The site examined here on the addiction module toxin RelE posed a mixed chemical problem. Its helical surface presented a phenylalanine and several aliphatic side chains among lysines and aspartates, and the adjoining loops added further polar and basic groups. A binder had to cover the nonpolar surface while leaving each charge either solvated or suitably paired.

Target sequence: MLNYYENFLVYKGAHYAVYFHAETKDSSIVNEYFERCDDVAQASLLFLVKTMADIGHIYNENKFRIEDRQNKIYCFKPREERFFCFFFTGKKIIITSAYTKKKQKLDRHELKKAIQIRREYSS

Starting minibinder, 68 residues: MIVYVAVLDKKGIVAVREADVTAGLSDDETQAEVKEWVATDLPDEGIIFPDFYKSEKIAEAVRDDANS

Predicted complex (target, then binder):
């Protein structure tokens, strides 16, 4: 497995280091998604990421929760954005993919993408 | 100059505070000054994580979203 995510550090805190998943050493689809978000959505994600990285938990399930228990996929929920992630070895959190919520229910197609990305980290 | 700081209390509630920082600093220098301000002026506010904003409107939106 290649460690391309190491080129896309979002924030390193006291409890976790948070990264964007990267498809190549120079490109990350989810990082590009984040860069296209408006200023408030960007600021809101970074606040949640820094909270998780420095404190190790977020109490408000409307802002962070597990979405698939079998594959242990979690979701940051800044504004109307949904950033899937998982906890990886070495106190890391990998943000896999993101989408804008259009419906009340979680988008199962987008969850499947996050699960497939996590499988790339299995040895 | 005034920057806006999002702080988290021990119940997980986010509030916006105002910090008067030296004008003309880089973002890294401003972050360092905010950290010192939080440690000095807010020592009993529970869990406090200095993330600062130059716009009050953005800080309030981050607070409202985090608390929603």

All structures and binding changes were computed rather than measured, each outcome reflecting how a structure prediction model rated that mutant's interface. Every mutant was made from the best design so far, called the parent sequence, and compared with it. Mutations always refer to the binder.

## F49V+D51Y+V62A

In the binder's third strand, F49 grazed target D54, and D51 formed a salt bridge with target K50. In its second helix, V62 rested on target A43 and F47. The mutant was a far poorer predicted binder. It could not be placed reliably on the target, perhaps because a charge pair and nonpolar bulk were removed together.

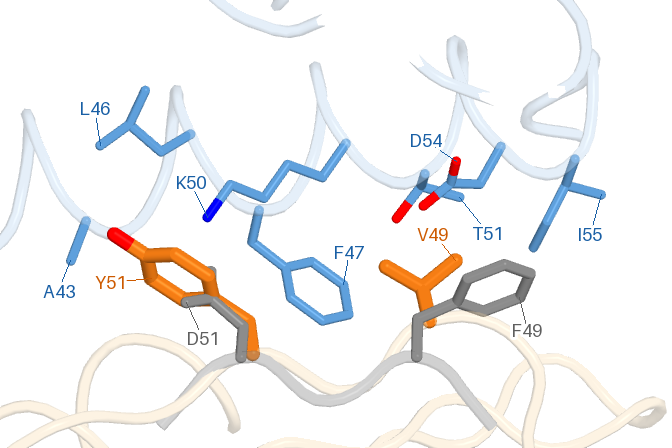
F49V and D51Y near target F47, K50 and D54, with old side chains in gray, new ones in orange and target residues in blue. Here and below, any dashes link polar atoms that lie close in one sampled model; a bond that most other predictions lack is treated as absent in the text.

## D51R+Y53F

Binder D51, the partner of target K50, was mutated along with Y53, which lightly touched target A43 and F47. This mutant was expected to be a much weaker binder. No dependable complex emerged. Arginine facing lysine could have turned attraction into repulsion, although the lost tyrosine hydroxyl may also have mattered.

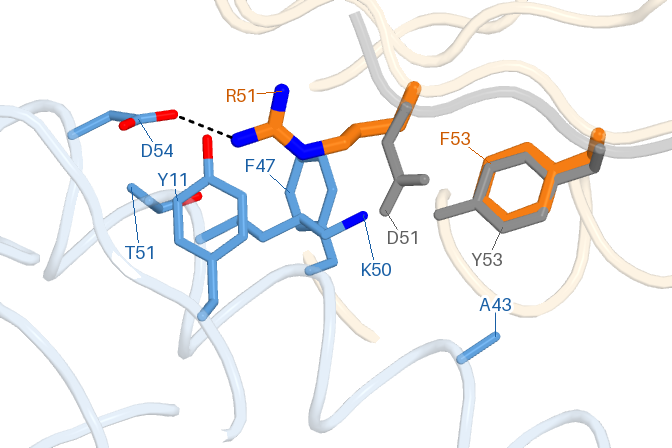
D51R and Y53F beside target A43, F47 and K50.

## T22S+F49H

Binder T22 lay in a loop with no steady target contact, while F49 only skimmed target D54. The mutant was a better predicted binder and became the parent sequence. S22 remained unengaged, but H49 settled against target F47, K50 and T51. A smaller, more polar ring plausibly suited this boundary between aromatic and polar surface, though neither mutation was tested alone.

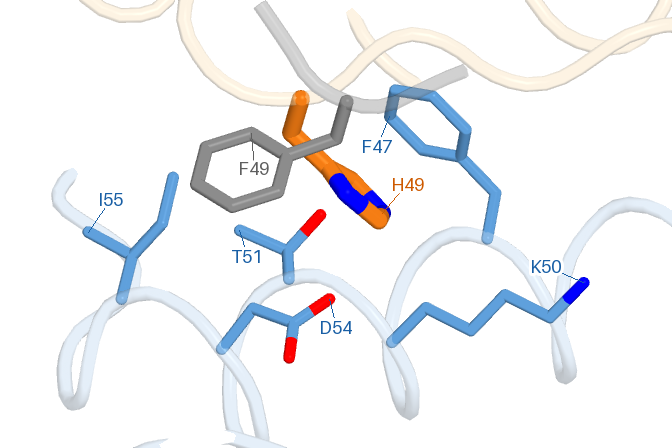
F49H among target F47, K50, T51, D54 and I55.

## D27R+P43A

Neither D27, in the binder's first helix, nor P43, in a loop, contacted the target consistently. The pair gave a far poorer predicted binder, with no reliable placement. Direct contacts did not explain this; reversing a charge or freeing a proline-constrained loop might have acted indirectly.

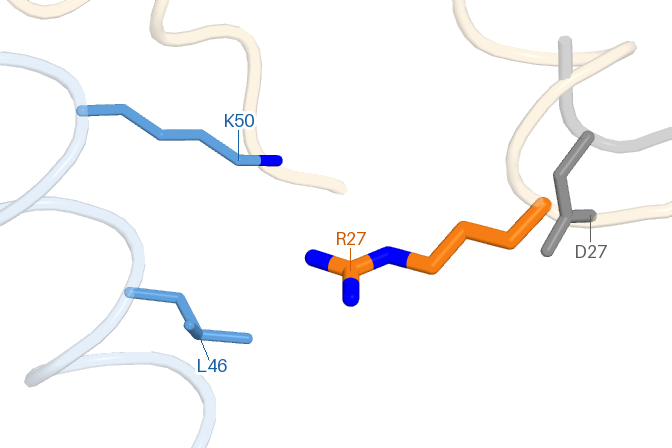
D27R, with the mutant laid onto the earlier design's pose, near target L46 and K50.

## I58Y+N67D

In the binder's second helix, I58 brushed target D39 and A43, and N67 brushed target N60. A much weaker binder was predicted, and its position on the target was uncertain. Tyrosine may have fitted poorly in place of isoleucine, but its effect could not be separated from that of the added charge.

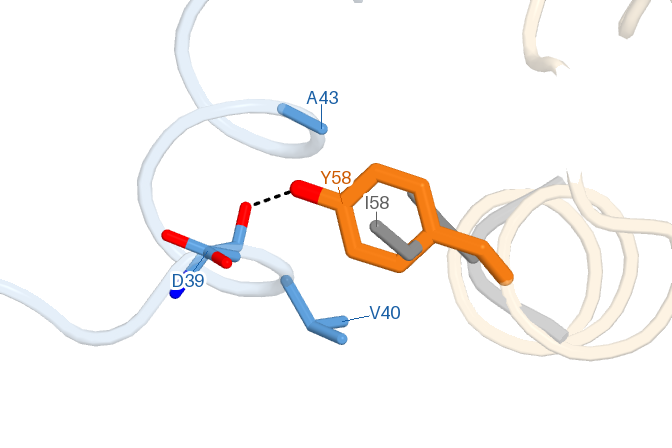
I58Y beside target D39, V40 and A43.

## K11E+A61K

Binder loop residue K11 made glancing contact with target Y59, and A61, in the second helix, lay against target V40. The result was a poorer predicted binder. E11 had no steady contact, K61 still met target V40, and binder D65 lost its packing against target K63. A long, charged side chain may have suited the valine less well than alanine did.

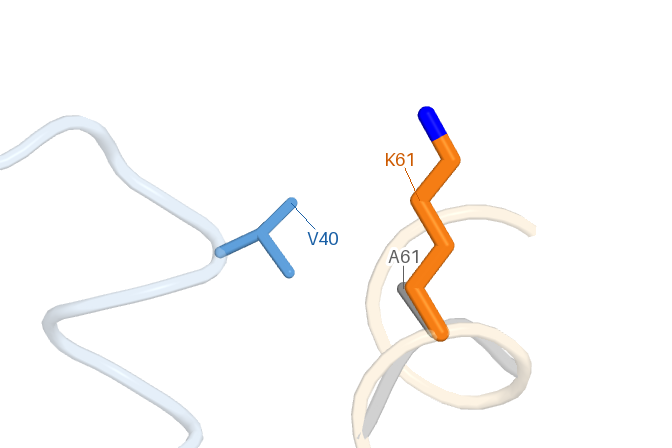
A61K next to target V40.

## V14I+S68T

V14, in the binder's second strand, touched target F47, while in this parent sequence the terminal S68 only grazed target N60, N62 and K63. The mutant was expected to be a weaker binder. I14 kept the phenylalanine contact, and T68 hydrogen-bonded to target N60 and K63. However, binder H49 lost its packing against target T51, D65 its packing against target K63, and A66 its backbone hydrogen bond to target N60. The extra bulk may have shifted the fit.

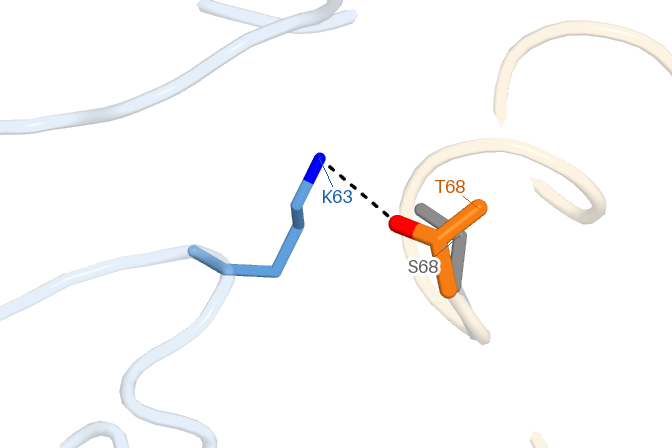
S68T next to target K63.

## L8H+H49R

L8, in the binder's first strand, lightly touched target T51 and I55, and H49 rested on target F47, K50 and T51. Replacing both produced a poorer predicted binder. H8 reached target F47, while R49 formed a salt bridge with target D54 but lay near the like charge of target K50. The new pairing probably did not repay that repulsion and the lost histidine packing.

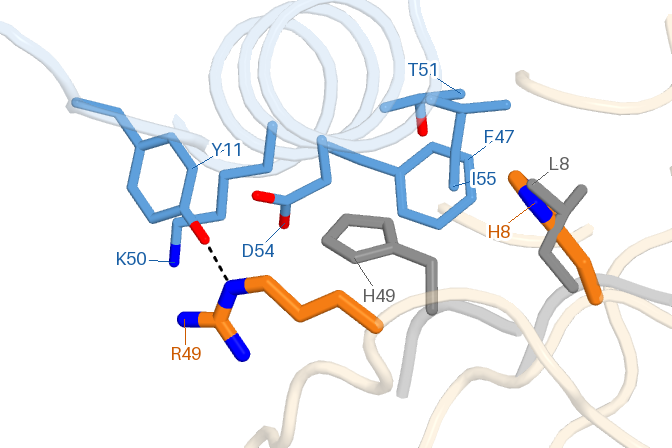
H49R and L8H near target F47, K50, T51 and D54.

## A15S+Q31M+A32K

Binder A15, in the second strand, and Q31 and A32, in the first helix, had no lasting target contacts. This mutant was expected to be a stronger binder, and all three mutations were carried forward. The new residues also stayed off the target, but binder I58 now packed against target V40. An indirect adjustment of the fold was possible, with no single mutation identifiable as the cause.

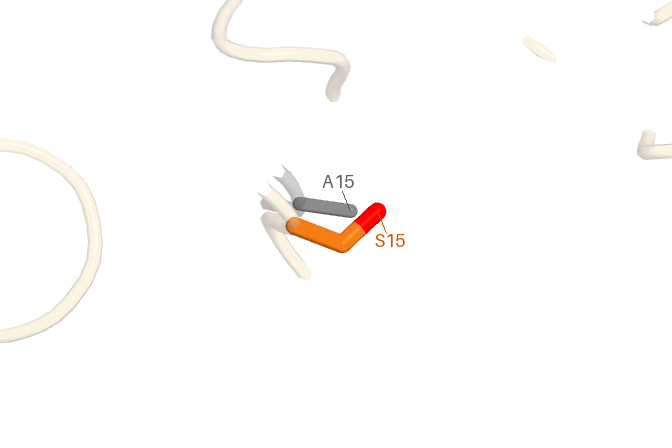
A15S, with no target residue close enough to be drawn.

## W37F+P50A

W37, in the binder's first helix, and P50, in its third strand, likewise lacked steady target contacts. The mutant was a better predicted binder and replaced the parent sequence. Neither new residue engaged the target, so contacts left the gain unexplained. Removing proline might have relaxed the strand between binder H49 and D51.

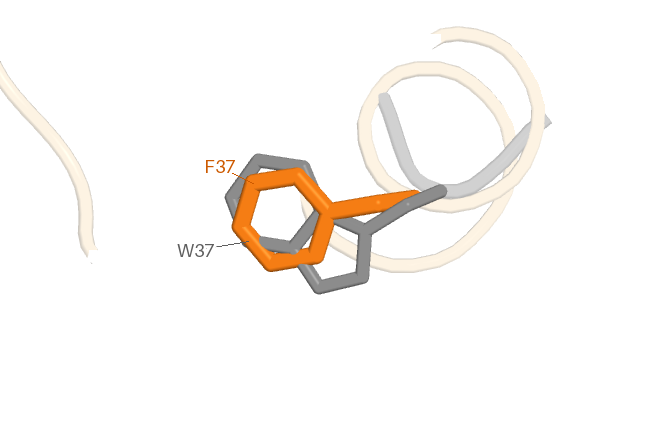
W37F, with no target residue near enough to show.

## Y53V+V62M

Binder Y53 skimmed target A43 and F47, against which V62 packed more closely. The mutant was a far poorer predicted binder. V53 retained only a faint contact with target A43, while M62 kept both partners. Binder D51 gained packing against target K50, and D65 traded packing against target S44 and P78 for a hydrogen bond to that serine. The longer methionine may have displaced the helix, or the lost ring may have supported it.

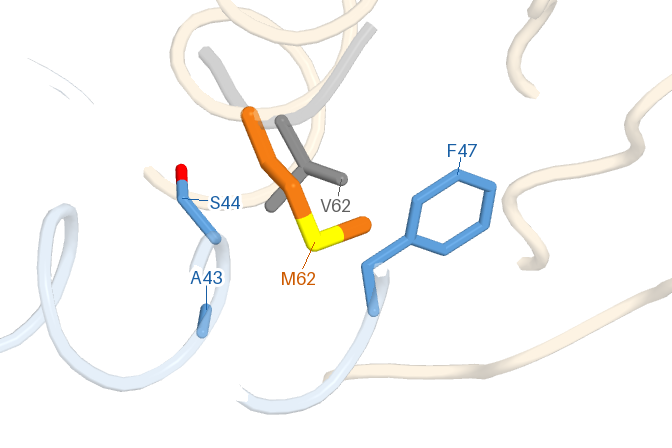
V62M beside target A43, S44 and F47.

## L8R+D51E+A66V

Binder L8 grazed target F47 and T51. D51 and A66 both leaned on that phenylalanine, the former also pairing with target K50 and the latter making a backbone hydrogen bond to target N60. The combination was expected to be a much weaker binder. E51 preserved the salt bridge, and V66 reached target L48 but lost the hydrogen bond. Binder H49 and I58 lost target I55 and V40, respectively, suggesting that larger side chains had unsettled the wider interface.

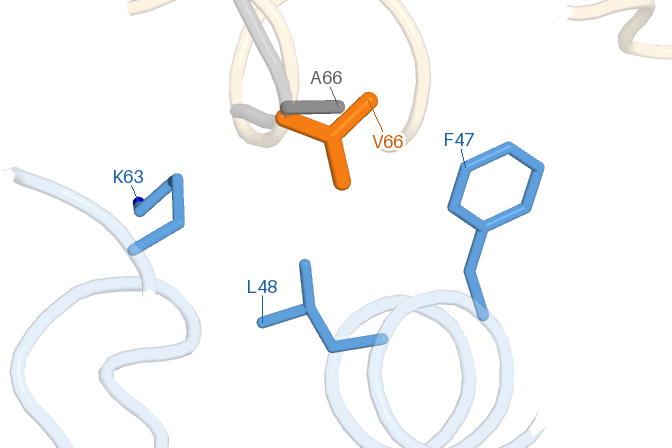
A66V beside target F47, L48 and K63.

## I48W+D51G+A61K

I48, in the binder's third strand, brushed target I55 and Y59; D51 engaged target F47 and K50, and A61 met target V40. The mutant was a poorer predicted binder. W48 spread across target K50, T51, D54 and I55, and K61 kept the valine contact. G51 was disengaged, however, and binder I58 lost its packing against target D39 and V40. The tryptophan's coverage apparently could not offset these losses.

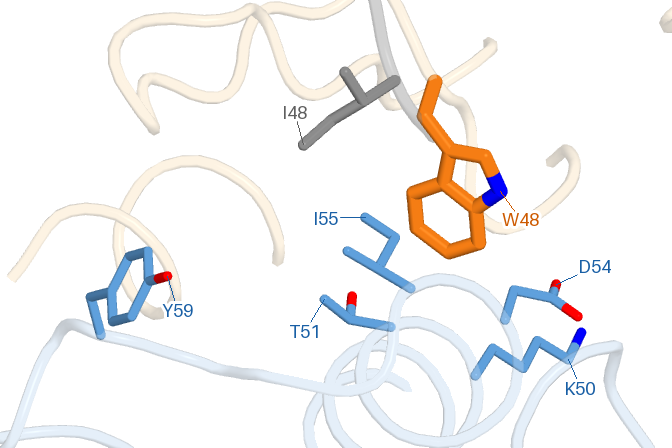
I48W near target K50, T51, D54, I55 and Y59.

## A61L+D65H

Binder A61 touched target V40. One helical turn away, D65 nestled against target S44, P78 and R79, with a salt bridge and backbone hydrogen bond to target K63 and a hydrogen bond to the backbone of target R79. A far weaker binder was expected from this pair, and no trustworthy complex was obtained. Histidine lacks the carboxylate that probably organized this network, though leucine may have contributed.

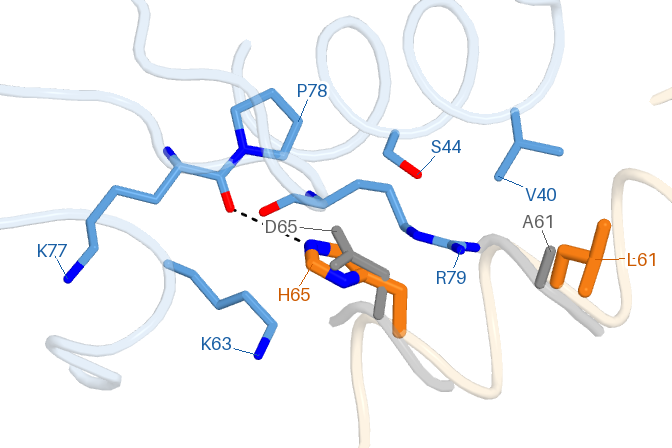
D65H and A61L near target V40, S44, K63 and R79.

## K35L+I58D+A66Y

K35, in the binder's first helix, had no steady contact; I58 lay against target D39 and V40, and A66 engaged target F47 and N60. This was a much poorer predicted binder. L35 stayed unengaged and Y66 added contacts, including target L48 and K63, but D58 left the interface and binder D65 and S68 each lost interactions. Aspartate was probably ill suited to an acidic and nonpolar patch, and tyrosine may have crowded the helix end.

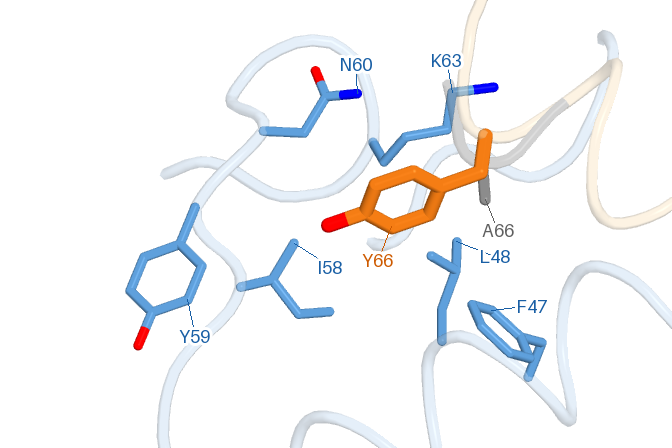
A66Y among target F47, L48, N60 and K63.

## D51P+I58V

Binder D51 contacted target F47 and K50, and I58 covered target D39 and V40. The mutant was expected to be a far weaker binder. P51 kept the phenylalanine contact without the salt bridge, and V58 merely grazed target A43. Lost charge pairing and shorter reach were both plausible causes, as was distortion of the strand by proline.

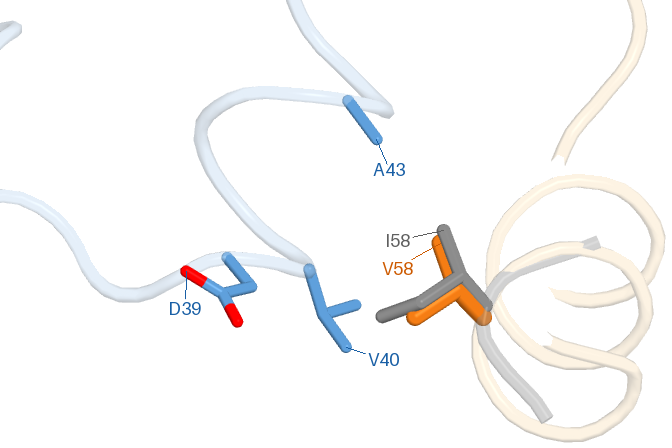
I58V beside target D39, V40 and A43.

## I58L+A66R

Binder I58, resting on target D39 and V40, was mutated together with A66, the partner of target F47 and N60. A much poorer predicted binder resulted. L58 retained its partners and added target A43, but both R66 and binder S68 lacked their backbone hydrogen bonds to target N60. These losses pointed toward crowding by arginine, without clearing leucine.

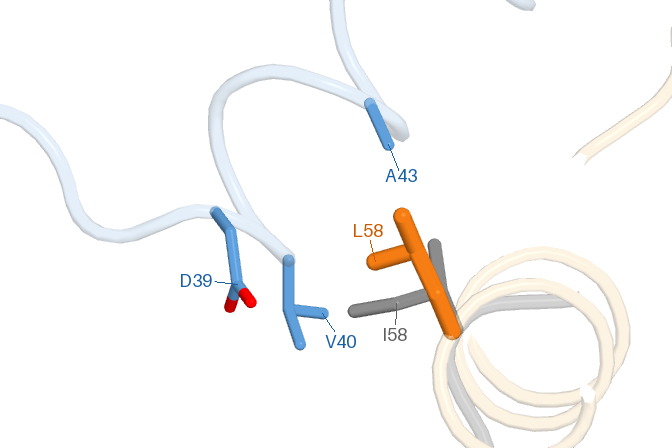
I58L beside target D39, V40 and A43.

## D65E+N67D

Binder D65 held its network with target S44, K63, P78 and R79, while N67 scarcely met target N60. The mutant was expected to be a much weaker binder. E65 formed salt bridges with target K63 and R79 but no longer packed against target S44 or P78, and D67 had no steady contact. Binder A66 also lost its packing against target F47, and S68 its hydrogen bond to target N60. Glutamate's extra methylene may have pushed the helix end away despite conserving the charge.

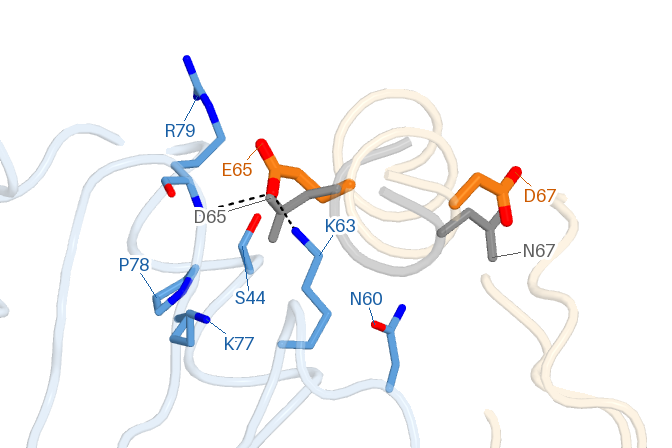
D65E and N67D near target S44, N60, K63 and R79.

## What the predictions favored

The best design carried A15S+T22S+Q31M+A32K+W37F+F49H+P50A and was a far better predicted binder than the starting sequence.

Final sequence: MIVYVAVLDKKGIVSVREADVSAGLSDDETMKEVKEFVATDLPDEGIIHADFYKSEKIAEAVRDDANS

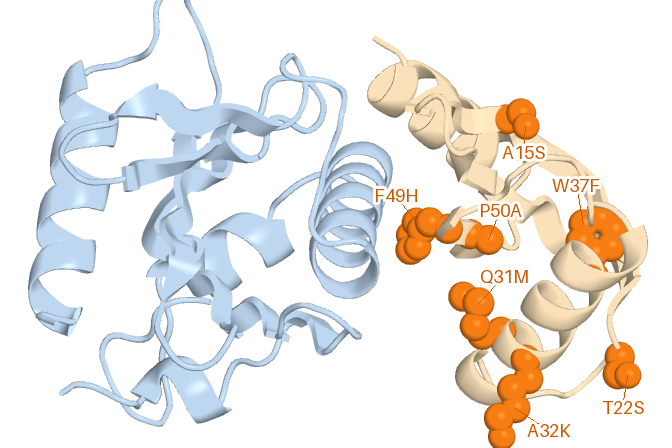
The final complex, with the target in pale blue, the binder in pale orange and side chains that differ from the start as orange spheres.

The predictions favored surrounding target F47 with compact nonpolar side chains, namely binder A6, V14, V62 and A66, while binder I58 and A61 covered target V40. At the polar margins, they favored histidine at binder position 49, against target F47, K50, T51 and I55, and aspartates at positions 51 and 65, paired with target K50 and K63, respectively. Binder A66 and S68 secured the chain's end through backbone hydrogen bonds to target N60.

Mutants that enlarged binder positions 61, 62 or 66, replaced D51, I58 or D65, or put arginine near target K50 were all poorer predicted binders, even when they gained contacts. Because mutations always came in combination, these preferences remained inferences. Changes away from the interface could help or harm, but at the interface the predictions favored a close fit of modest side chains and short acidic partners for the target's lysines over added bulk or positive charge.